The target, the bacterial damage-inducible protein DinB, posed a problem of mixed charge. The site lay on helices where acidic and basic side chains sat close together, with small residues and a little aromatic surface among them. A charged group brought in to pair with one residue could easily end up beside another of its own sign.

Target sequence: MNLHELQTLVDYHYWARDRLLDAVERLSPEQLTRDLGNSFPSIRDTLVHLYGAERIWCARWEAVEAPPRPDPGAFADLAAIRRAWSDLEGKVRAVLDRLGEGGLTRSIAYRTMDGTPASQPFWQMLQHVVNHGSYHRGQVTTMLRQLGAAPARSMDLIAFYRERAA

Starting nanobody (VHH): QVQLQESGGGLVQPGGSLRLSCAASGSDVSIFSMGWYRQPPGKQREWVATIVNTGLILYADSVKGRFAISRDNAKNTVYLQMNDLKPEDTAVYYCNAYYDYRRSWGQGTQVTVSS

Co-folded model of the target and the binder:
């Protein structure tokens, strides 16, 4: 993957996030936090996991100590999650810009959450973040249906490419 | 459809200072993540600084402590204050606006640091 292709994939990641968050914004506070029996029990739990995982990857790219997983209860509302994620988006884009074309295939050493040494090329780590996002966005889509709520607009990758080409 | 116009480039001696301006028209700068990029002679364009729409400010390591990005929403303008300039800062400097998964670029302004 070249720099342009990775930037486009990151643009997709946040385009899909924002479509999902627009749908979630229509929920009541009770619906947002309702335990629906999924691996992360509620929509809020799932969104905070996704944000938290992305934040940990970003810390690895910045070569700083990974922060602890965020407490879902520490976010007063969806707007607080949006603000934190917008700041994180800025950091993720700055990492990509800092590495540039020459940095995409270089391996970054880090530790897993259990302390195990690991190393991957940056482009694989970024691709994982986007793929992990799509996985959990699918779970939230199912939870919206379980609540009887209106779905998000399409988050298909090909829909994003069609819009961008237009 | 934001249009961006950079100004403030020029010739300066090592250790000198310049302030670049990026005047925006067609949209408010407050909704954008605004950035400065530079293209040194014979090299690829590289990132310099970003001011995220939330107000978060980020710098490339090579300019941290020497450069300052700021935004004046009333004047619809973004600035890059460049201090302690070095010959390796010689480049065409571009302003960039990011909004709605699209990027807009200015025409660039030349900065030359030479004794």
């Amino acid at each position: 993957m070249n720099l342009h292709e990775l930037q486009t994939l990151v643009d997709y990641h946040y385009w899909a996030r924002d479509r999902l968050l627009d749908a979630v914004e229509r929920l009541s506070p009770e619906q947002l936090t309702r335990d629906l029996g999924n691996s992360f029990p509620s929509i809020r739990d799932t969104l905070v996991h996704l944000y938290g995982a992305e934040r940990i990857w970003c810390a690895r790219w910045e070569a700083v100590e990974a922060p602890p997983r965020p407490d879902p209860g520490a976010f007063a509302d969806l707007a607080a999650i949006r603000r934190a994620w917008s700041d994180l988006e800025g950091k993720v884009r700055a990492v990509l810009d800092r590495l540039g074309e020459g940095g995409l295939t270089r391996s970054i050493a880090y530790r897993t959450m259990d302390g195990t040494p690991a190393s991957q090329p940056f482009w694989q780590m970024l691709q994982h973040v986007v793929n992990h996002g799509s996985y959990h966005r699918g779970q939230v889509t199912t939870m919206l249906r379980q609540l009887g709520a209106a779905p998000a607009r399409s988050m298909d990758l090909i829909a994003f490419y069609r819009e961008r080409a237009a | 459809q934001v249009q961006l116009q950079e100004s403030g480039g020029g010739l300066v001696q090592p250790g000198g200072s310049l302030r670049l301006s990026c005047a925006a028209s067609g949209s408010d700068v407050s909704i954008f993540s605004m950035g400065w990029y530079r293209q040194p002679p014979g090299k690829q364009r590289e990132w310099v600084a970003t001011i995220v729409n939330t107000g978060l400010i980020l710098y490339a390591d090579s300019v941290k402590g020497r450069f300052a990005i700021s935004r004046d929403n009333a004047k619809n303008t973004v600035y890059l204050q460049m201090n302690d300039l070095k010959p390796e800062d010689t480049a065409v400097y571009y302003c960039n606006a990011y909004y709605d998964y699209r990027r807009s670029w200015g025409q660039g302004t030349q900065v030359t640091v030479s004794s």

Residues are numbered sequentially along each chain, not by an antibody scheme. All structures and outcomes here were computed, so every statement about binding is a prediction, not a measurement.

In the starting model, the binder's framework residues Tyr37 and Trp47 met the target around Asp97. In CDR2, Thr54 hydrogen-bonded to target Asp87, while Leu56 and Leu58 lay along target Asp87, Gly90 and Lys91. CDR3 reached the target's Asp11, Tyr14, Trp15, Asp18 and Arg93. Each candidate was made from the best design so far, called the reference, and compared with it.

## Candidate 1: Asp100 in CDR3

The replacement p.Asp100Asn was predicted to boost binding greatly. Neither side chain held a lasting contact with the target, but the binder's nearby Tyr98 now rested against target Asp11, in addition to hydrogen-bonding to it. Asparagine keeps roughly the shape of aspartate without the charge, which may have suited a loop facing acidic residues or let it settle differently. The contacts alone hardly explained so large a gain. This design became the reference.

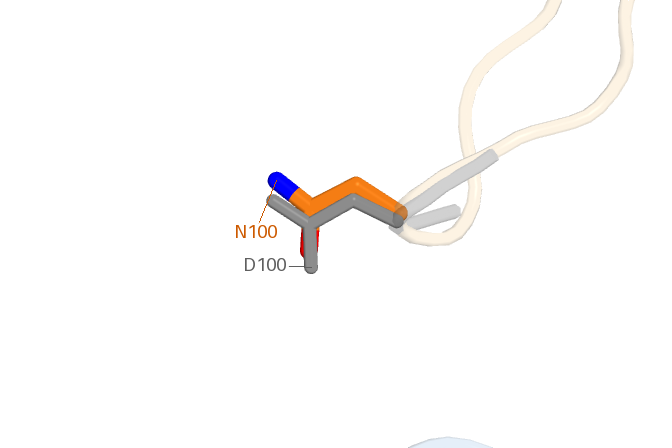
The p.Asp100Asn site, with no target residue near enough to draw; in close-ups the old side chain is gray, the new one orange and target residues blue. These views use one predicted model apiece and draw its polar contacts as dashes; the text goes by what most predictions agree on, which may be fewer bonds.

## Candidate 2: Tyr98 in CDR3

With p.Tyr98Gly, predicted affinity was much lower. The tyrosine had lain against target Asp11 and Arg93 and hydrogen-bonded to both, a natural role for a hydroxyl that can donate and accept. Glycine kept none of this, and may also have loosened the loop. A new hydrogen bond from binder Arg102 to the backbone of target Arg164 evidently did not compensate, and Tyr98 was retained.

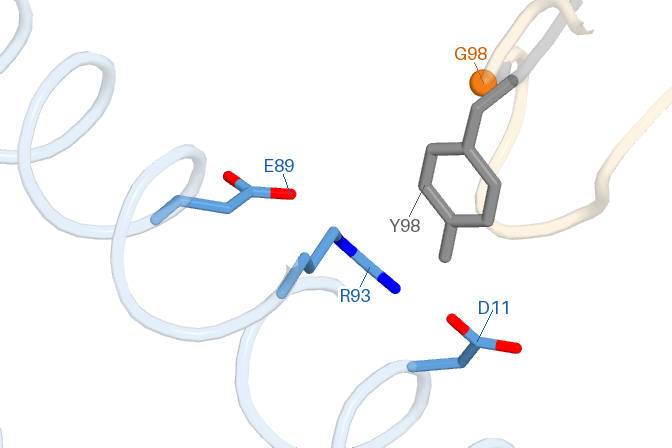
The p.Tyr98Gly replacement beside target Asp11, Glu89 and Arg93.

## Candidate 3: Val52 in CDR2

The p.Val52Gly candidate ranked far worse in predicted binding. Valine had only grazed target Ser86 and Gly90, yet without it the binder could not be placed reliably. Such slight contact did not account for the loss. A branched side chain restricts the backbone far more than glycine does, so Val52 may have helped hold CDR2 in shape. The reference was unchanged.

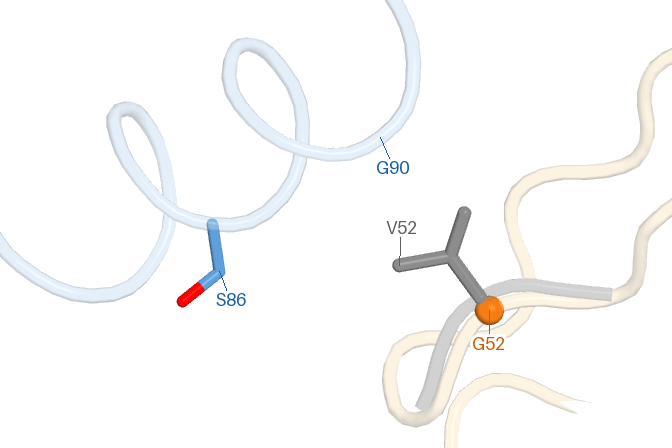
The p.Val52Gly variant laid onto the earlier pose, near target Ser86 and Gly90.

## Candidate 4: Leu56 in CDR2

Predicted binding was much weaker after p.Leu56Phe. Leucine had leaned on target Asp87 and Lys91, whose side chains offer nonpolar carbon beneath their charged tips. With phenylalanine, the model gave no trustworthy arrangement of the complex. The larger, rigid ring probably could not follow that surface as leucine had, and the leucine stayed.

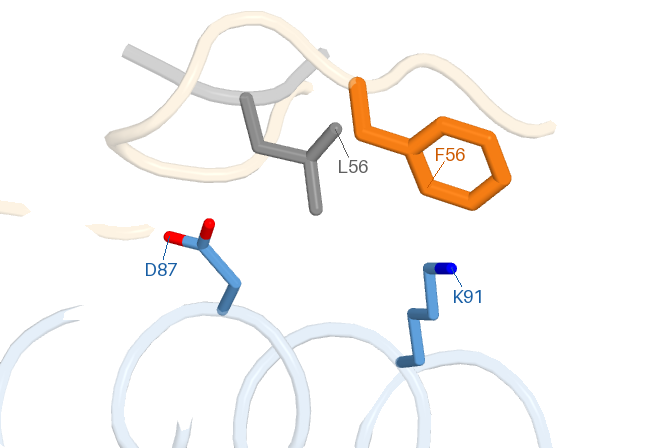
The p.Leu56Phe replacement with target Asp87 and Lys91.

## Candidate 5: Leu58 in CDR2

The replacement p.Leu58Phe was predicted to be very harmful. In the reference, Leu58 sat against target Lys91, close to Gly90 and Ala94, while the variant had no dependable binding position. Small residues on a helix let a partner approach the backbone closely, and that approach may have left too little room for a ring. The replacement was dropped.

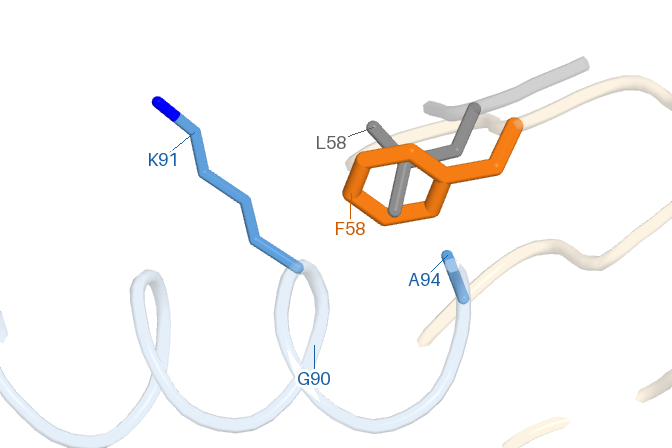
The p.Leu58Phe replacement facing target Gly90, Lys91 and Ala94.

## Candidate 6: Ile57 in CDR2

With p.Ile57Leu, predicted affinity was higher. Neither isomer engaged the target consistently, so the contacts offered no explanation. The residue lay between the binder's Leu56 and Leu58, and moving the branch point away from the backbone may have subtly adjusted how those neighbors were presented. The new reference carried both Leu57 and Asn100.

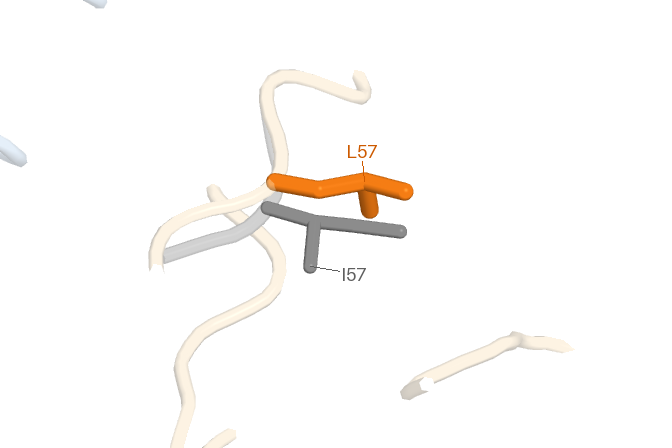
The p.Ile57Leu site, with no target residue close enough to be shown.

## Candidate 7: Leu58 beside Leu57

Made on this new background, p.Leu58Phe was again predicted to diminish binding sharply. Leucine here touched target Gly90 as well as Lys91, and phenylalanine once more left the placement of the binder uncertain. The repeat suggested that the difficulty lay with the ring at position 58, whichever isomer preceded it. Leu58 was kept.

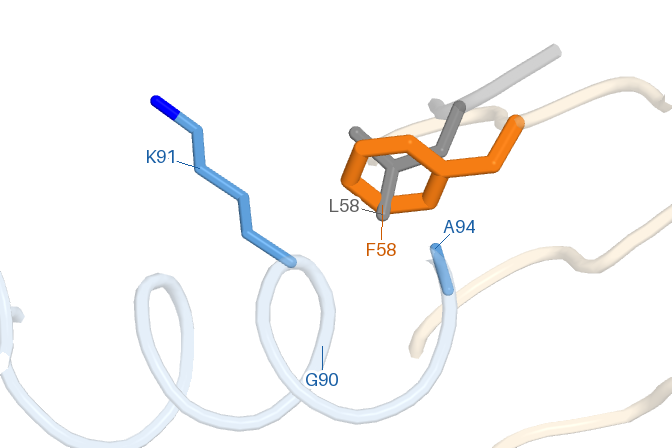
The p.Leu58Phe replacement in the Leu57 background, with target Gly90, Lys91 and Ala94.

## Candidate 8: Arg103 in CDR3

For p.Arg103Val, predicted binding was far weaker. The binder's arginine had embodied the charge problem of this site, forming a salt bridge with target Asp11 while sitting near the positive target Arg93 and Arg164. Valine removed attraction and repulsion together and made no stable contact of its own. The salt bridge appeared to be worth more than the nearby like charges cost, and the reference stood.

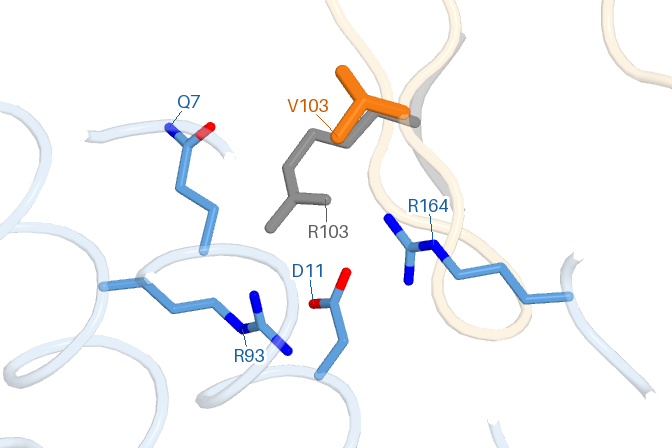
The p.Arg103Val replacement among target Gln7, Asp11, Arg93 and Arg164.

## Candidate 9: Tyr98 revisited

The replacement p.Tyr98Glu was predicted to be strongly harmful. Tyrosine's hydrogen bonds and ring contacts with target Asp11 and Arg93 gave way to a complex that could not be modeled with confidence. A carboxylate could in principle pair with Arg93, but it would also approach the target's acidic Asp11 and Glu89. Taken with the glycine result, this suggested a need for a large, neutral side chain able to serve both charges. Tyr98 remained.

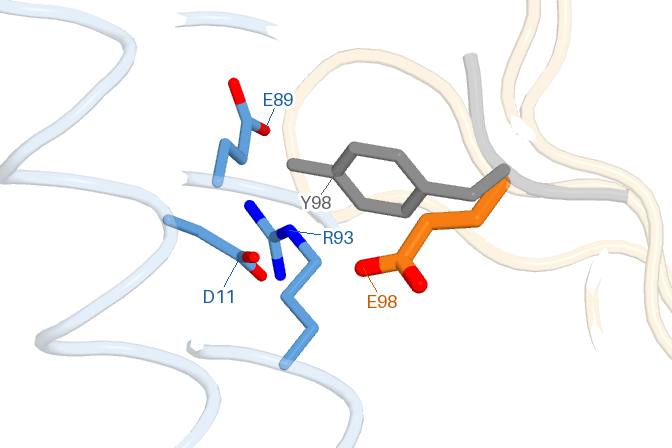
The p.Tyr98Glu variant superimposed on the earlier pose, with target Asp11, Glu89 and Arg93.

## Candidate 10: Arg103 revisited

Predicted affinity was lower with p.Arg103Thr. Like valine, threonine gave up the salt bridge to target Asp11 and found no regular partner. The penalty was milder, perhaps because a hydroxyl was better tolerated in these polar surroundings, although the contacts did not distinguish the two. Both short side chains lacked arginine's reach and charge, and Arg103 was kept.

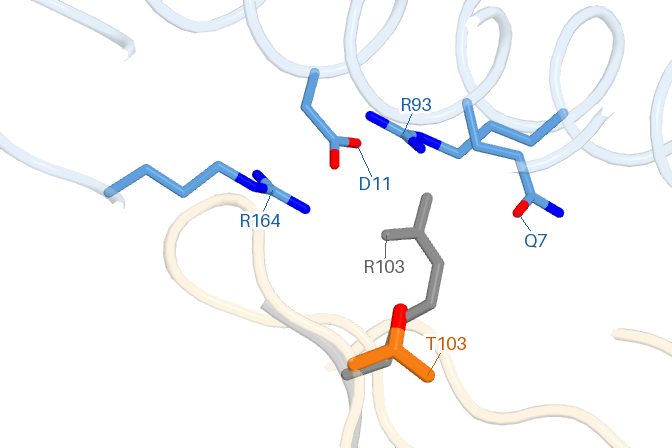
The p.Arg103Thr replacement near target Gln7, Asp11, Arg93 and Arg164.

## Candidate 11: Arg102 in CDR3

The p.Arg102Asp candidate ranked worse in predicted binding. Despite their like charges, the binder's arginine had lain against target Arg164 and hydrogen-bonded to its backbone. Charge reversal might seem the obvious remedy, but aspartate formed no salt bridge or other persistent contact. It was probably too short to reproduce the arginine's fit, and it was not carried forward.

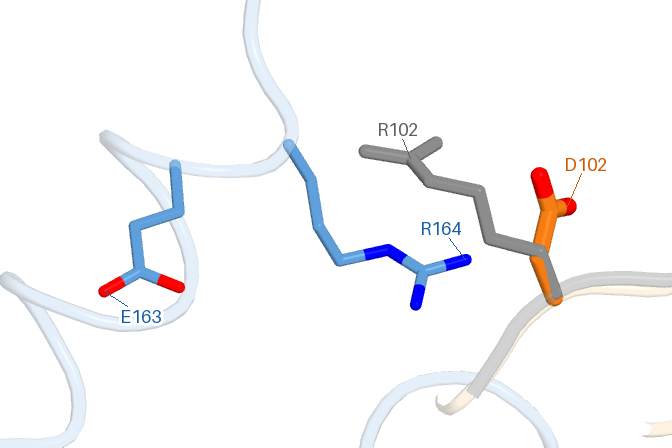
The p.Arg102Asp replacement next to target Glu163 and Arg164.

## Candidate 12: Arg102 revisited

The replacement p.Arg102His was predicted to diminish binding. Histidine, largely uncharged at neutral pH, likewise lost both the side-chain contact and the backbone hydrogen bond with target Arg164. Since acidic and near-neutral replacements both fell short, the likelier common cause was the loss of arginine's length and hydrogen-bonding tip. The reference kept Arg102.

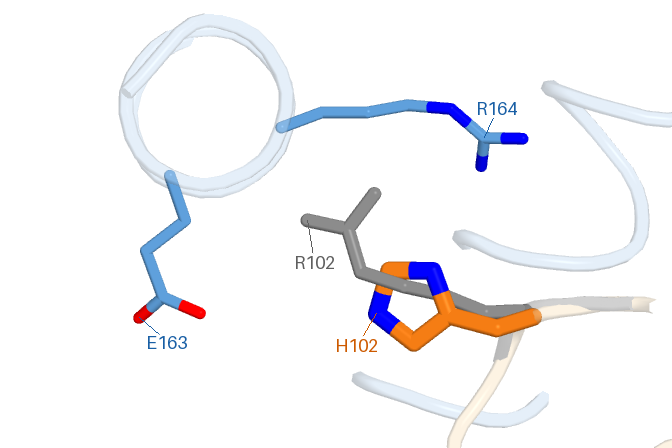
The p.Arg102His replacement with target Glu163 and Arg164.

## Candidate 13: Val29 in CDR1

After p.Val29Ser, predicted binding was stronger. Position 29 stayed clear of the target with either side chain, but the binder's Phe32 now settled against target Ser86, Glu89 and Gly90. A smaller, polar residue may have let CDR1 shift enough to lay that ring on the helix, where glycine left the surface open. Ser29 joined Leu57 and Asn100 in the reference.

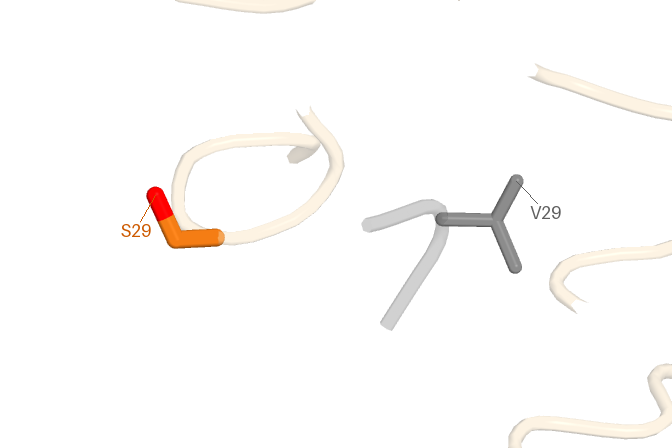
The p.Val29Ser site, with the old binder laid onto the new pose and no target residue near enough to draw.

## Candidate 14: Tyr101 in CDR3

With p.Tyr101Leu, predicted affinity was lower. Tyrosine had rested on target Trp15 and Asp18 and hydrogen-bonded to the latter. Leucine still touched Trp15 and picked up target Phe160, but lost Asp18, and the salt bridge from binder Arg103 to target Asp11 disappeared as well. Extra hydrophobic contact apparently could not replace those polar links, so the tyrosine stayed.

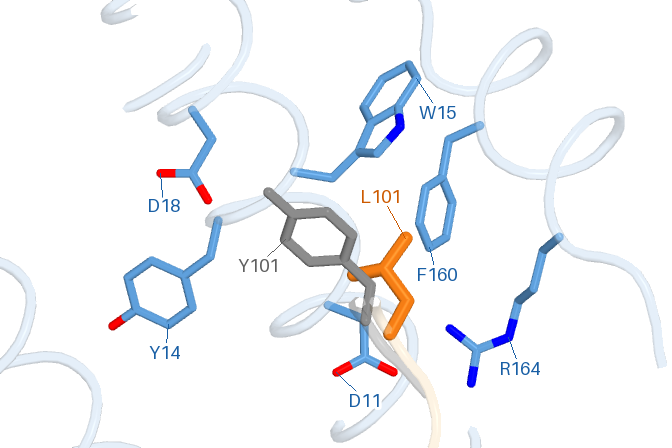
The p.Tyr101Leu replacement among target Asp11, Tyr14, Trp15, Asp18, Phe160 and Arg164.

## Candidate 15: Leu58 revisited

The replacement p.Leu58Tyr was predicted to be very harmful. Tyrosine touched the same target residues as leucine, Gly90, Lys91 and Ala94, and the losses appeared elsewhere. Binder Phe32 lost its contact with target Ser86, binder Tyr37 no longer lay snugly against target Asp97, and binder Trp47 came away from target Ala94. The ring seemed to prop the surfaces apart, in keeping with the phenylalanine results, and Leu58 was retained.

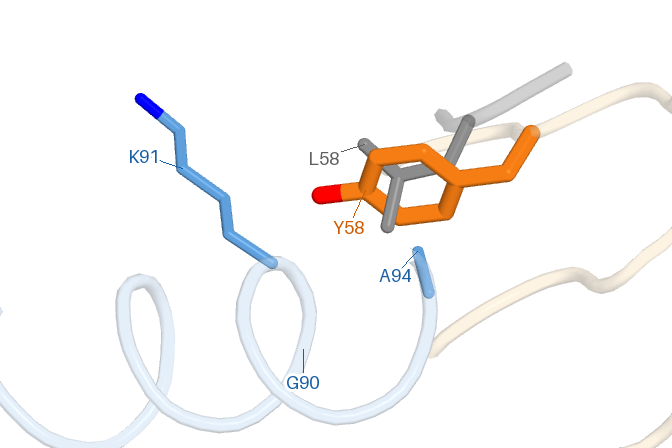
The p.Leu58Tyr replacement against target Gly90, Lys91 and Ala94.

## The resulting design

The best design was candidate 13, p.Val29Ser/p.Ile57Leu/p.Asp100Asn. Its predicted binding was far stronger than that of the starting nanobody, and its interface was modeled with confidence.

Final sequence: QVQLQESGGGLVQPGGSLRLSCAASGSDSSIFSMGWYRQPPGKQREWVATIVNTGLLLYADSVKGRFAISRDNAKNTVYLQMNDLKPEDTAVYYCNAYYNYRRSWGQGTQVTVSS

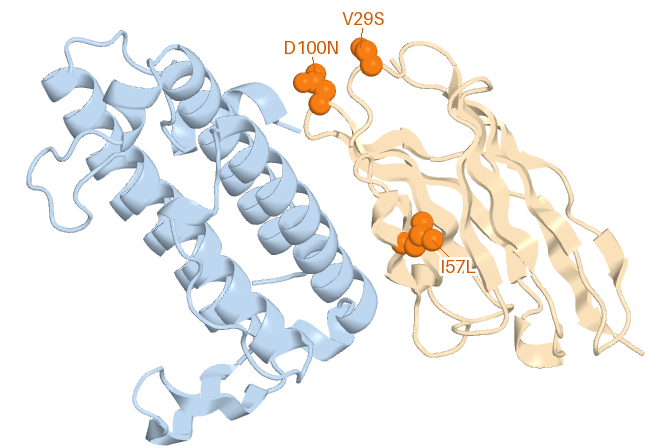
The whole final complex, with the target pale blue, the binder pale orange and the side chains that differ from the start as orange spheres.

## What the target wanted

The predictions favored a close fit along the target helix running from Ser86 to Arg98. The binder's Leu56 and Leu58 supplied moderately sized aliphatic surfaces there, with Val52 perhaps supporting their loop. Binder Phe32 covered the area around target Gly90, Thr54 and Tyr37 hydrogen-bonded to target Asp87 and Asp97, and Trp47 met target Ala94, Asp97 and Arg98, although those binder positions were never varied.

From CDR3, the predictions favored tyrosine at 98 to link target Asp11 and Arg93, and tyrosine at 101 to combine contact on target Trp15 with a hydrogen bond to Asp18. They also favored long, basic side chains at 102 and 103, for target Arg164 and Asp11 respectively, even with like charges nearby.

The replacements to avoid were aromatic rings at binder positions 56 and 58, glycine at 52 or 98, an acid at 98, a purely hydrophobic residue at 101, and shorter substitutes for either arginine. All the predicted gains came from modest changes at positions 29, 57 and 100, which lay outside direct contact and left the contacting side chains intact.